Designing a minibinder against KaiB

The target is KaiB, a circadian clock protein, here from Pseudomonadota.

Target sequence: MTSDAAVPIPDPGRYKLCLFVTGSTPRSARAIENMQKICDENLHGRYDLEIIDVYENPEATRDLQIIATPTLVKILPEPLRRIIGDLSDKERVLAGLNLAPVGAAHNRSK

Starting binder, 70 residues: GYEFREIVEDDFVILVIYSEDGKLLASLAYWFDDDEATIHIFNLEELPLEVLEEGVKRFKELYEKYKKLR

In silico complex, binder last:
């Protein structure tokens, strides 16, 4: 139906995110839940989040130099950032996504 | 030679092993909130047993150092 369709032009304001996990461990499950909450609260639909199981896609894991799981990778916008862990430290995750201006305004909750 | 790199955060420590040409060979992590160790081997063919043994030794030292700080 769209044999002449052009490749969609990427939205320059969208985040491209990959969350690398290992199976369905509790730590991976927490990371998925935490990341979804952060995306909902801060990115307002301007993101693509892919969940990648390292055992099901070893090539992507190798290409992005994933050291441990879970690991969130922000591919876009540049620069590429990796955040290791279950993403429970919202301030660290926001800083890694370059959303720190809002969080850096002073919200040093424990 | 082979390279050992440490990653330290409040909730985990990781010992990473790289080959002589910078290839990721293995990681050993301890997750303090889960009280759990994980080990990933990314390239077994290029990971000599003696290098892995040294990695485990360094990982144990790293774990003990940061376990005491908690």
């Amino acid at each position: 139906m769209t044999s002449d369709a052009a490749v969609p032009i990427p939205d320059p304001g969208r985040y491209k995110l990959c969350l690398f996990v290992t199976g369905s461990t509790p730590r991976s499950a927490r990371a998925i839940e935490n990341m979804q909450k952060i995306c909902d609260e801060n990115l307002h639909g301007r993101y693509d989040l892919e969940i990648i199981d390292v055992y099901e896609n070893p090539e992507a894991t190798r290409d992005l130099q994933i050291i441990a799981t879970p690991t969130l990778v922000k591919i876009l916008p540049e620069p590429l950032r990796r955040i290791i862990g279950d993403l429970s430290d919202k301030e660290r995750v926001l800083a890694g996504l370059n959303l720190a201006p809002v969080g850096a305004a002073h919200n040093r909750s424990k | 030679g082979y390279e050992f790199r440490e990653i330290v955060e409040d909730d985990f420590v990781i010992l990473v092993i790289y080959s002589e040409d910078g290839k990721l060979l293995a990681s050993l992590a301890y997750w303090f909130d889960d009280d759990e160790a994980t080990i990933h081997i990314f390239n077994l063919e290029e990971l000599p047993l003696e290098v892995l043994e040294e990695g485990v030794k360094r990982f144990k030292e790293l774990y003990e150092k940061y376990k005491k700080l908690r």

The site centres on a target loop running from Q65 to P70. Around it lie the target's helical residues R27, R30, V54, P58, T61, R62 and R92, with I84 on a strand and T22 and G85 in loops. The binder faces it with a sheet of four strands.

All structures and binding outcomes here are computed, and none has been checked by experiment. Each round makes substitutions in the incumbent, the best binder so far, and is compared with it.

1. Q: What does H40M do on the binder's fourth strand? A: Predicted binding is stronger. The histidine only grazes the target's T22, Y55, I67 and T69, whereas methionine settles against V54 and A68. A flexible, nonpolar side chain probably fits this hydrophobic patch better. The variant becomes the incumbent.

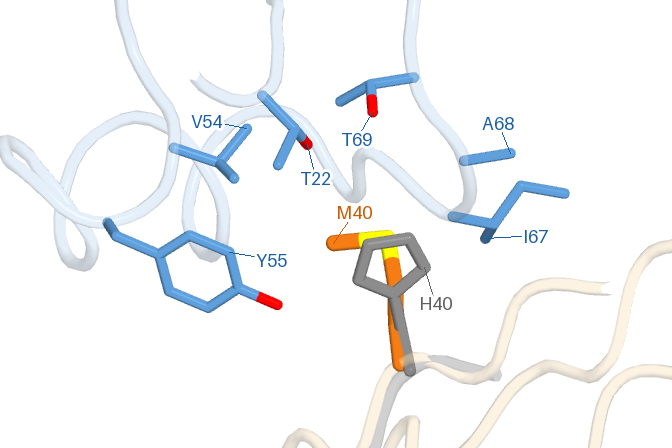
H40M is shown with target T22, V54, Y55 and I67 to T69, with the old side chain gray, the new one orange and target residues blue. Each close-up shows one of several predicted models, with close polar atoms joined by dashes; only those that persist from model to model count as bonds in the text.

2. Q: How does E9I/E36I fare, on the first and fourth strands? A: Predicted affinity decreases sharply. The binder's E9 and E36 form salt bridges with the target's R92 and R27, which isoleucine cannot replace. Nonpolar contacts also shift around binder W31, M40 and F42. Losing both bridges together may be the cost, and the incumbent stays.

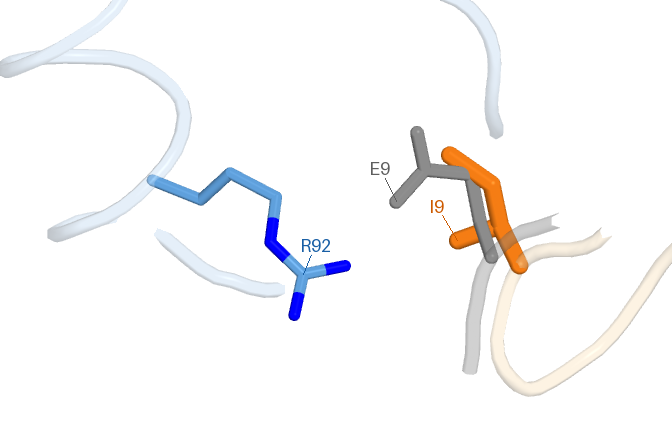
E9I is shown with target R92.

3. Q: What follows from I7V/D34R? A: The variant comes out far behind in the prediction and is dropped. Valine keeps the first strand's contact with target I67. In a binder loop, D34 pairs with the target's R27 and R30; arginine instead puts a positive charge beside R30. That repulsion is the likelier cause, despite a new salt bridge to target D86.

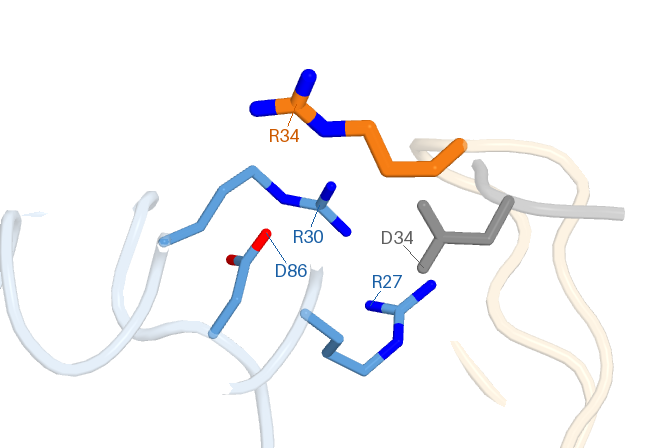
D34R is shown with target R27, R30 and D86.

4. Q: What about L24I/S27R/E36L/F42W, across the third and fourth strands? A: This is expected to be a much weaker binder, and it is set aside. In the incumbent, L24 and F42 touch target I67, S27 hydrogen-bonds to its backbone, and E36 pairs with target R27. The variant cannot be placed reliably, so its contacts are unknown. Larger side chains may crowd the target loop.

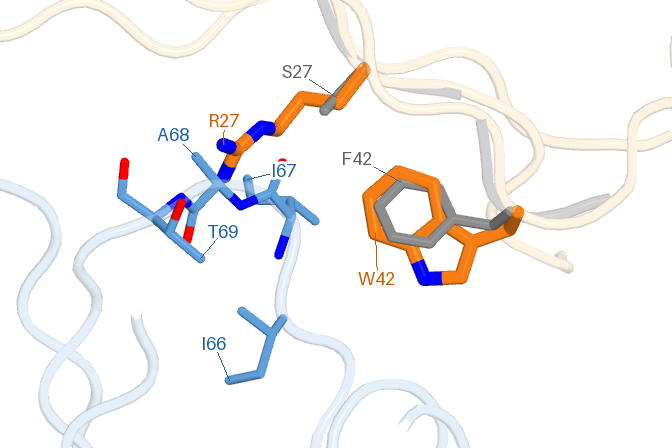
F42W and S27R are shown with target I66 to T69, the variant laid onto the earlier pose.

5. Q: How does L24V/S27E compare? A: It is predicted to diminish binding greatly, so the incumbent holds. Again there is no trustworthy pose. Valine shortens the side chain that meets target I67, and glutamate replaces the small serine bonded to that residue's backbone. Both rounds suggest little tolerance here, though neither separates position 24 from 27.

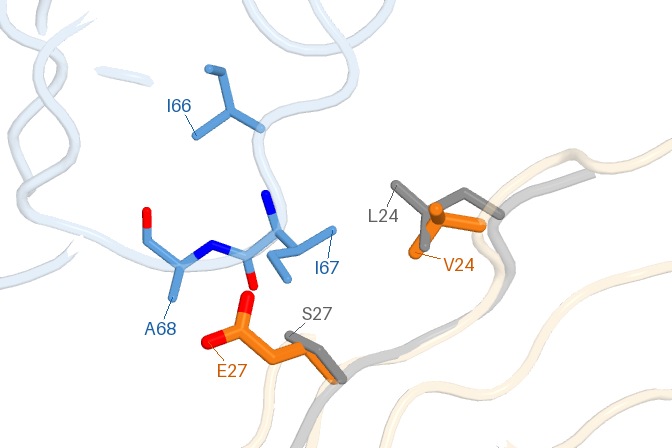
L24V and S27E are shown with target I66, I67 and A68, the variant laid onto the earlier pose.

6. Q: What does E9D do by itself? A: Predicted binding is about the same. The shorter aspartate still forms the salt bridge with target R92, so either acid seems to serve. The incumbent keeps E9.

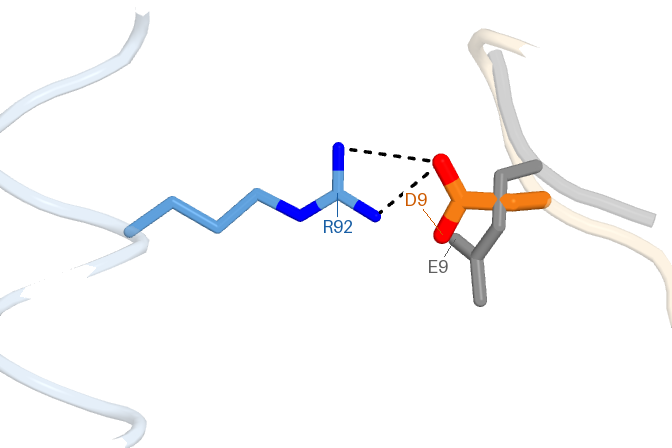
E9D is shown with target R92.

7. Q: What comes of I7V/E9D/W31Y/M40E? A: Predicted binding is far weaker, and the set is discarded. Binder V7 still meets target I67, but D9 hardly reaches R92. On the third strand, W31 covers the target's R27, A68, T69 and I84, while tyrosine retains only R27. Binder E40 gains hydrogen bonds to target T22 and T69 but leaves V54. Lost nonpolar contact and a partly buried charge may outweigh those bonds.

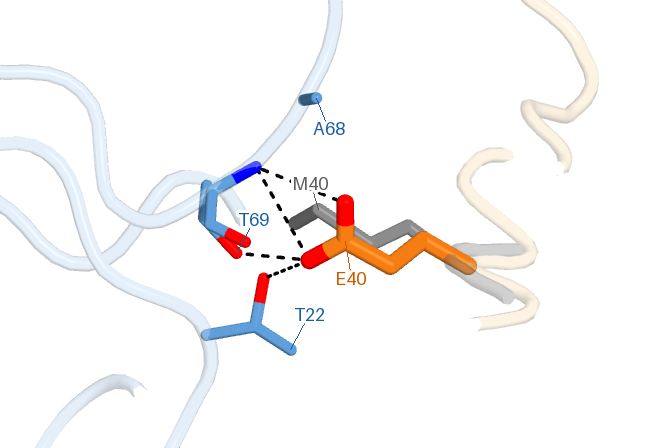
M40E is shown with target T22, A68 and T69, the old binder laid onto the new pose.

8. Q: How does I7V/T38Q/F42Y/N43D turn out? A: It comes out ahead in the prediction and becomes the incumbent. On the fourth strand, T38 merely brushes target R27, but glutamine hydrogen-bonds to both the backbone and side chain of target T69. Binder Y42 trades phenylalanine's nonpolar contacts for a hydrogen bond to the target's I66 backbone. Binder V7 keeps target I67, and D43 just reaches R62. Pairing with the loop's polar groups plausibly helps, though no substitution is isolated.

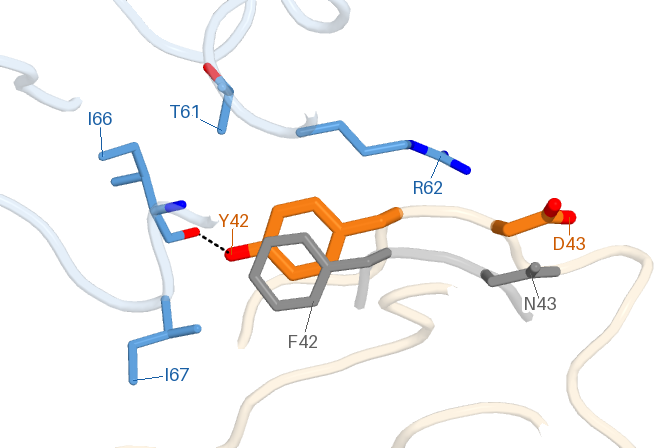
F42Y and N43D are shown with target T61, R62, I66 and I67.

9. Q: What is the effect of E9D/L44G? A: Predicted affinity increases, and both are carried forward. In the outgoing incumbent E9 has no steady partner, and aspartate restores the salt bridge to target R92. Binder loop position 44 makes no lasting contact either way, but the backbone of neighbouring D43 now bonds to target R62. Glycine may let the loop adjust, though the credit cannot be divided.

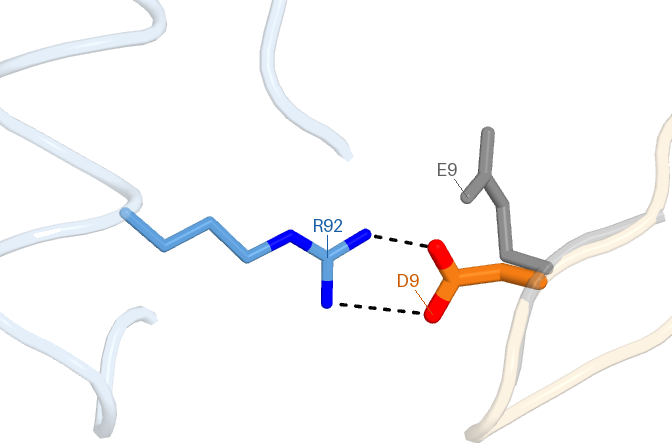
E9D is shown with target R92.

10. Q: What happens with M40P? A: Predicted affinity decreases steeply, and methionine stays. It nestles among the target's V54, I66, I67 and A68, whereas proline only skims the last two. Proline also lacks a backbone NH, so it may disturb the strand as well as vacate the patch.

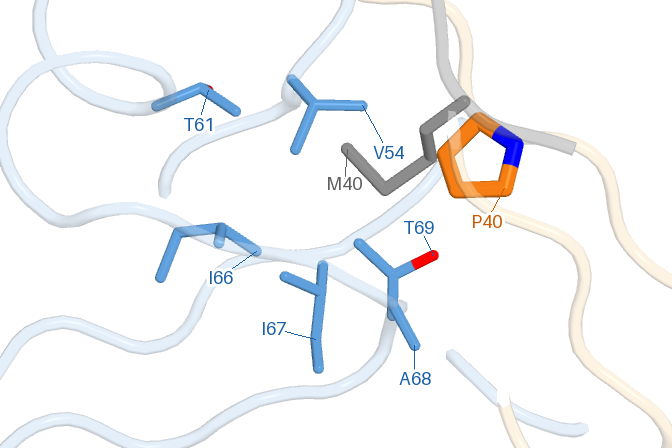
M40P is shown with target V54, T61 and I66 to T69.

11. Q: Where does E36M/D43L land? A: It is level in the prediction and is not adopted. Binder M36 gives up the salt bridge to target R27, while L43 keeps the backbone bond to R62 and adds contact with target P58. Either the changes offset each other or this bridge alone matters little.

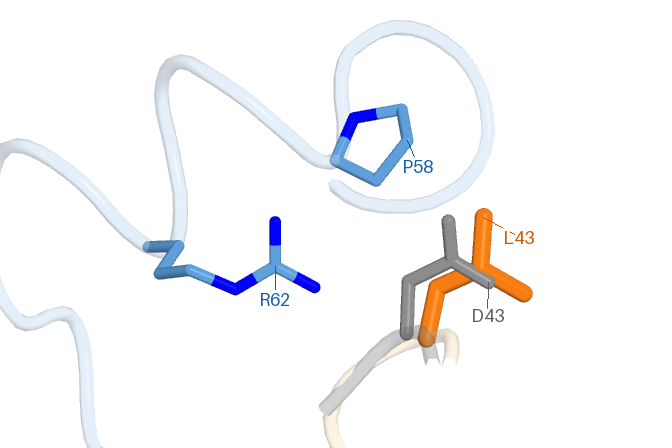
D43L is shown with target P58 and R62.

12. Q: What does V16D do on the second strand? A: The variant is expected to be a far weaker binder and is rejected. Valine rests against target I67, which aspartate scarcely contacts. Binder L24 also loses the target's Q65 and I67, and S27 loses its hydrogen bond. A charge here seems to unsettle the whole hydrophobic cluster.

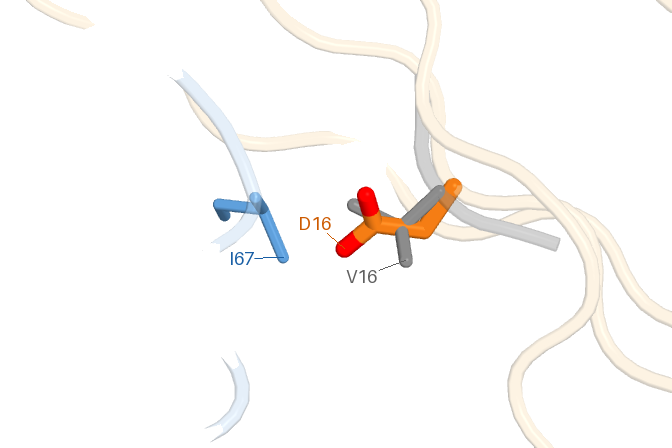
V16D is shown with target I67.

13. Q: How does F12L/M40A/Y42D/D43R perform? A: Predicted binding is much weaker, leaving the incumbent in place. Binder L12 still meets target I84, but A40 loses methionine's contacts. Binder D42 swaps the bond to the target's I66 backbone for a salt bridge with R62, and R43 loses the backbone bond to R62. Vacating the methionine's patch probably contributes, as with proline.

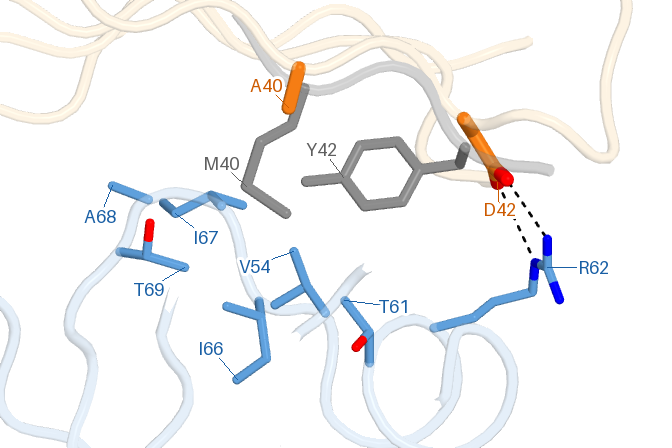
M40A and Y42D are shown with target V54, T61, R62 and I66 to T69.

14. Q: What results from V16T/W31Y? A: The pair is predicted to diminish binding and is not kept. Binder T16 still touches target I67, although V7 no longer does. Tyrosine at 31 keeps target R27 and bonds to the T69 backbone, but gives up tryptophan's reach to P70, I84 and G85. The smaller ring and the added polarity at 16 could both matter.

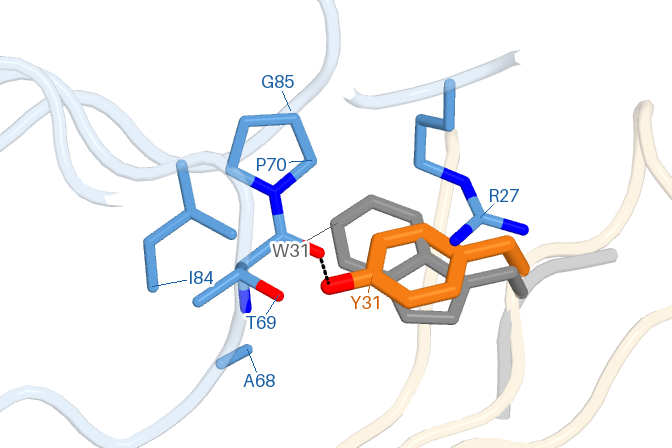
W31Y is shown with target R27, A68, T69, P70, I84 and G85.

15. Q: And D9E/D11R/L24A/E45Y? A: This set comes out well behind the incumbent in the prediction and is dropped. Binder E9 keeps the bridge to target R92, and R11 stays peripheral. Alanine at 24 loses leucine's contacts with the target's Q65 and I67 and its backbone bond to R62. In a binder loop, Y45 lies against target R62 without glutamate's salt bridge. The looser hold on I67 and R62 may explain the result.

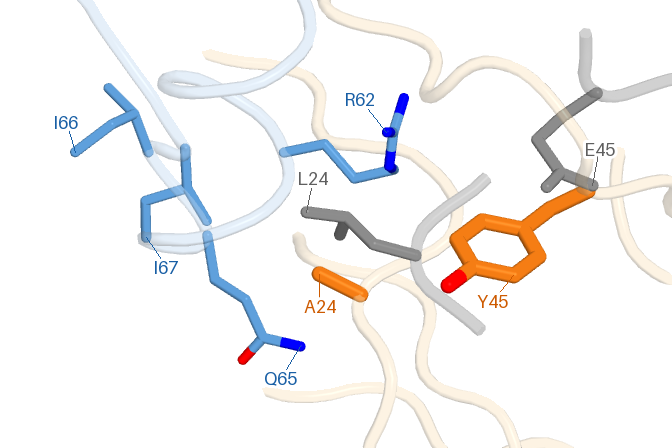
L24A and E45Y are shown with target R62, Q65, I66 and I67.

16. Q: What does Y18Q do on the second strand? A: Predicted affinity is essentially unchanged, and the incumbent remains. Tyrosine only grazes target Q65 and glutamine has no steady partner, so there seems little to lose.

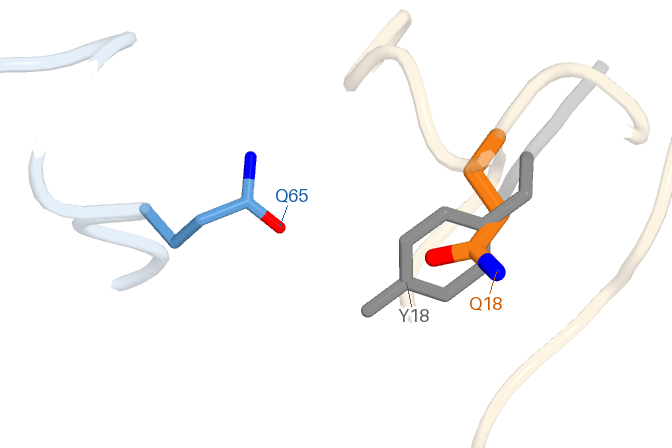
Y18Q is shown with target Q65.

17. Q: How does R5W/F12Y compare? A: The prediction is a virtual tie, and neither is kept. Binder position 5 goes from brushing target I67 to no lasting contact. On the second strand, Y12 meets target I84 as phenylalanine does, so the added hydroxyl appears tolerated.

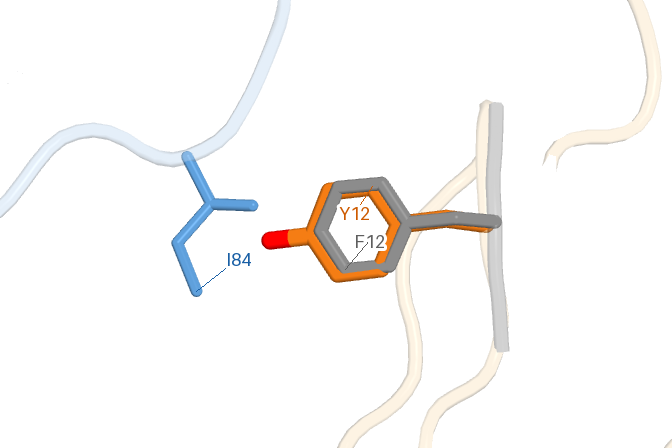
F12Y is shown with target I84.

18. Q: What comes of Y18Q/Q38Y? A: Predicted binding is weaker, so the incumbent stands. Binder Y38 lacks glutamine's hydrogen bonds to target T69 and only skims R27. Since Y18Q alone makes little difference, those lost bonds are the likely cause.

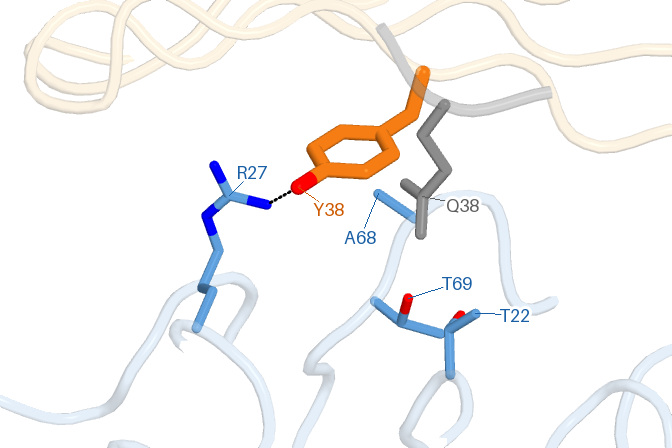
Q38Y is shown with target T22, R27, A68 and T69.

19. Q: How does R5S/F12L/Q38M/E45Q fare? A: Predicted affinity decreases, and the set is not adopted. Binder S5 has no steady contact, and L12 keeps target I84. Binder M38 touches target A68 but loses the bonds to T69, while Q45 lets go of target R62. Either polar loss could be responsible.

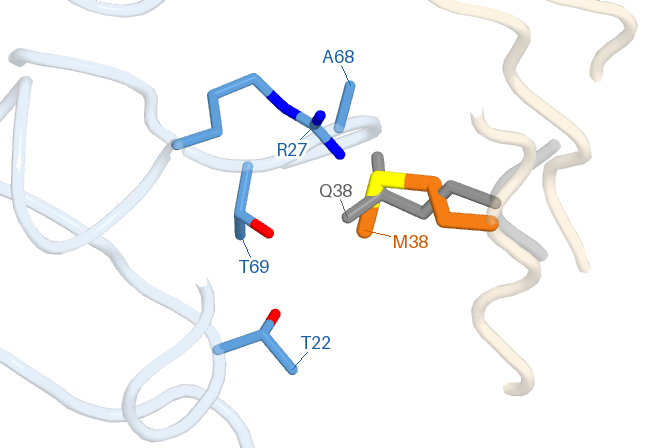
Q38M is shown with target T22, R27, A68 and T69.

The best design is the incumbent from round 9. It carries I7V/E9D/T38Q/H40M/F42Y/N43D/L44G and has a confidently modelled interface, with predicted binding far stronger than at the start.

Final binder: GYEFREVVDDDFVILVIYSEDGKLLASLAYWFDDDEAQIMIYDGEELPLEVLEEGVKRFKELYEKYKKLR

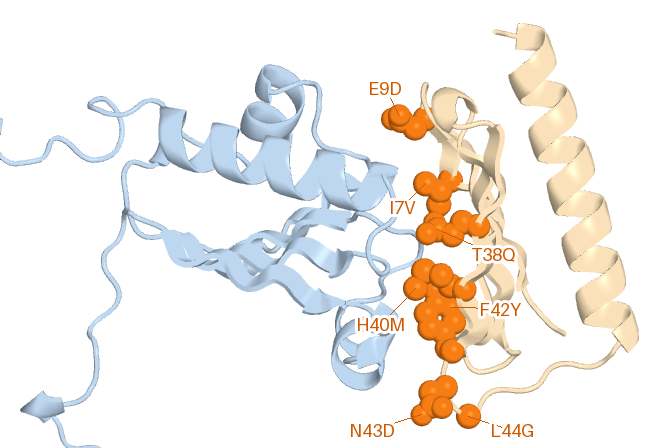
The final complex shows the target in pale blue and the binder in pale orange, with side chains that differ from the start as orange spheres.

The predictions favor a nonpolar cradle for the target's I67, built from binder V7, I14, V16 and L24. They also favor methionine at 40 against target V54 and A68, and a broad tryptophan at 31 reaching P70 and I84. Polar side chains on the binder suit the target loop's hydrogen-bonding groups: S27 for the I67 backbone, Q38 for T69 and Y42 for the I66 backbone. At the rim, binder acids at 9, 34 and 45 face the target's R92, R27, R30 and R62, while the acid at 36 looks less essential. Binder positions 5, 12, 18 and 43 tolerate some change.

The predictions disfavor charge at binder position 16 and proline at 40. Judging from combined substitutions, they also argue against a short or charged residue at 40, a smaller residue at 24 or 31, a long charged one at 27, a positive charge at 34, and losing the glutamine at 38.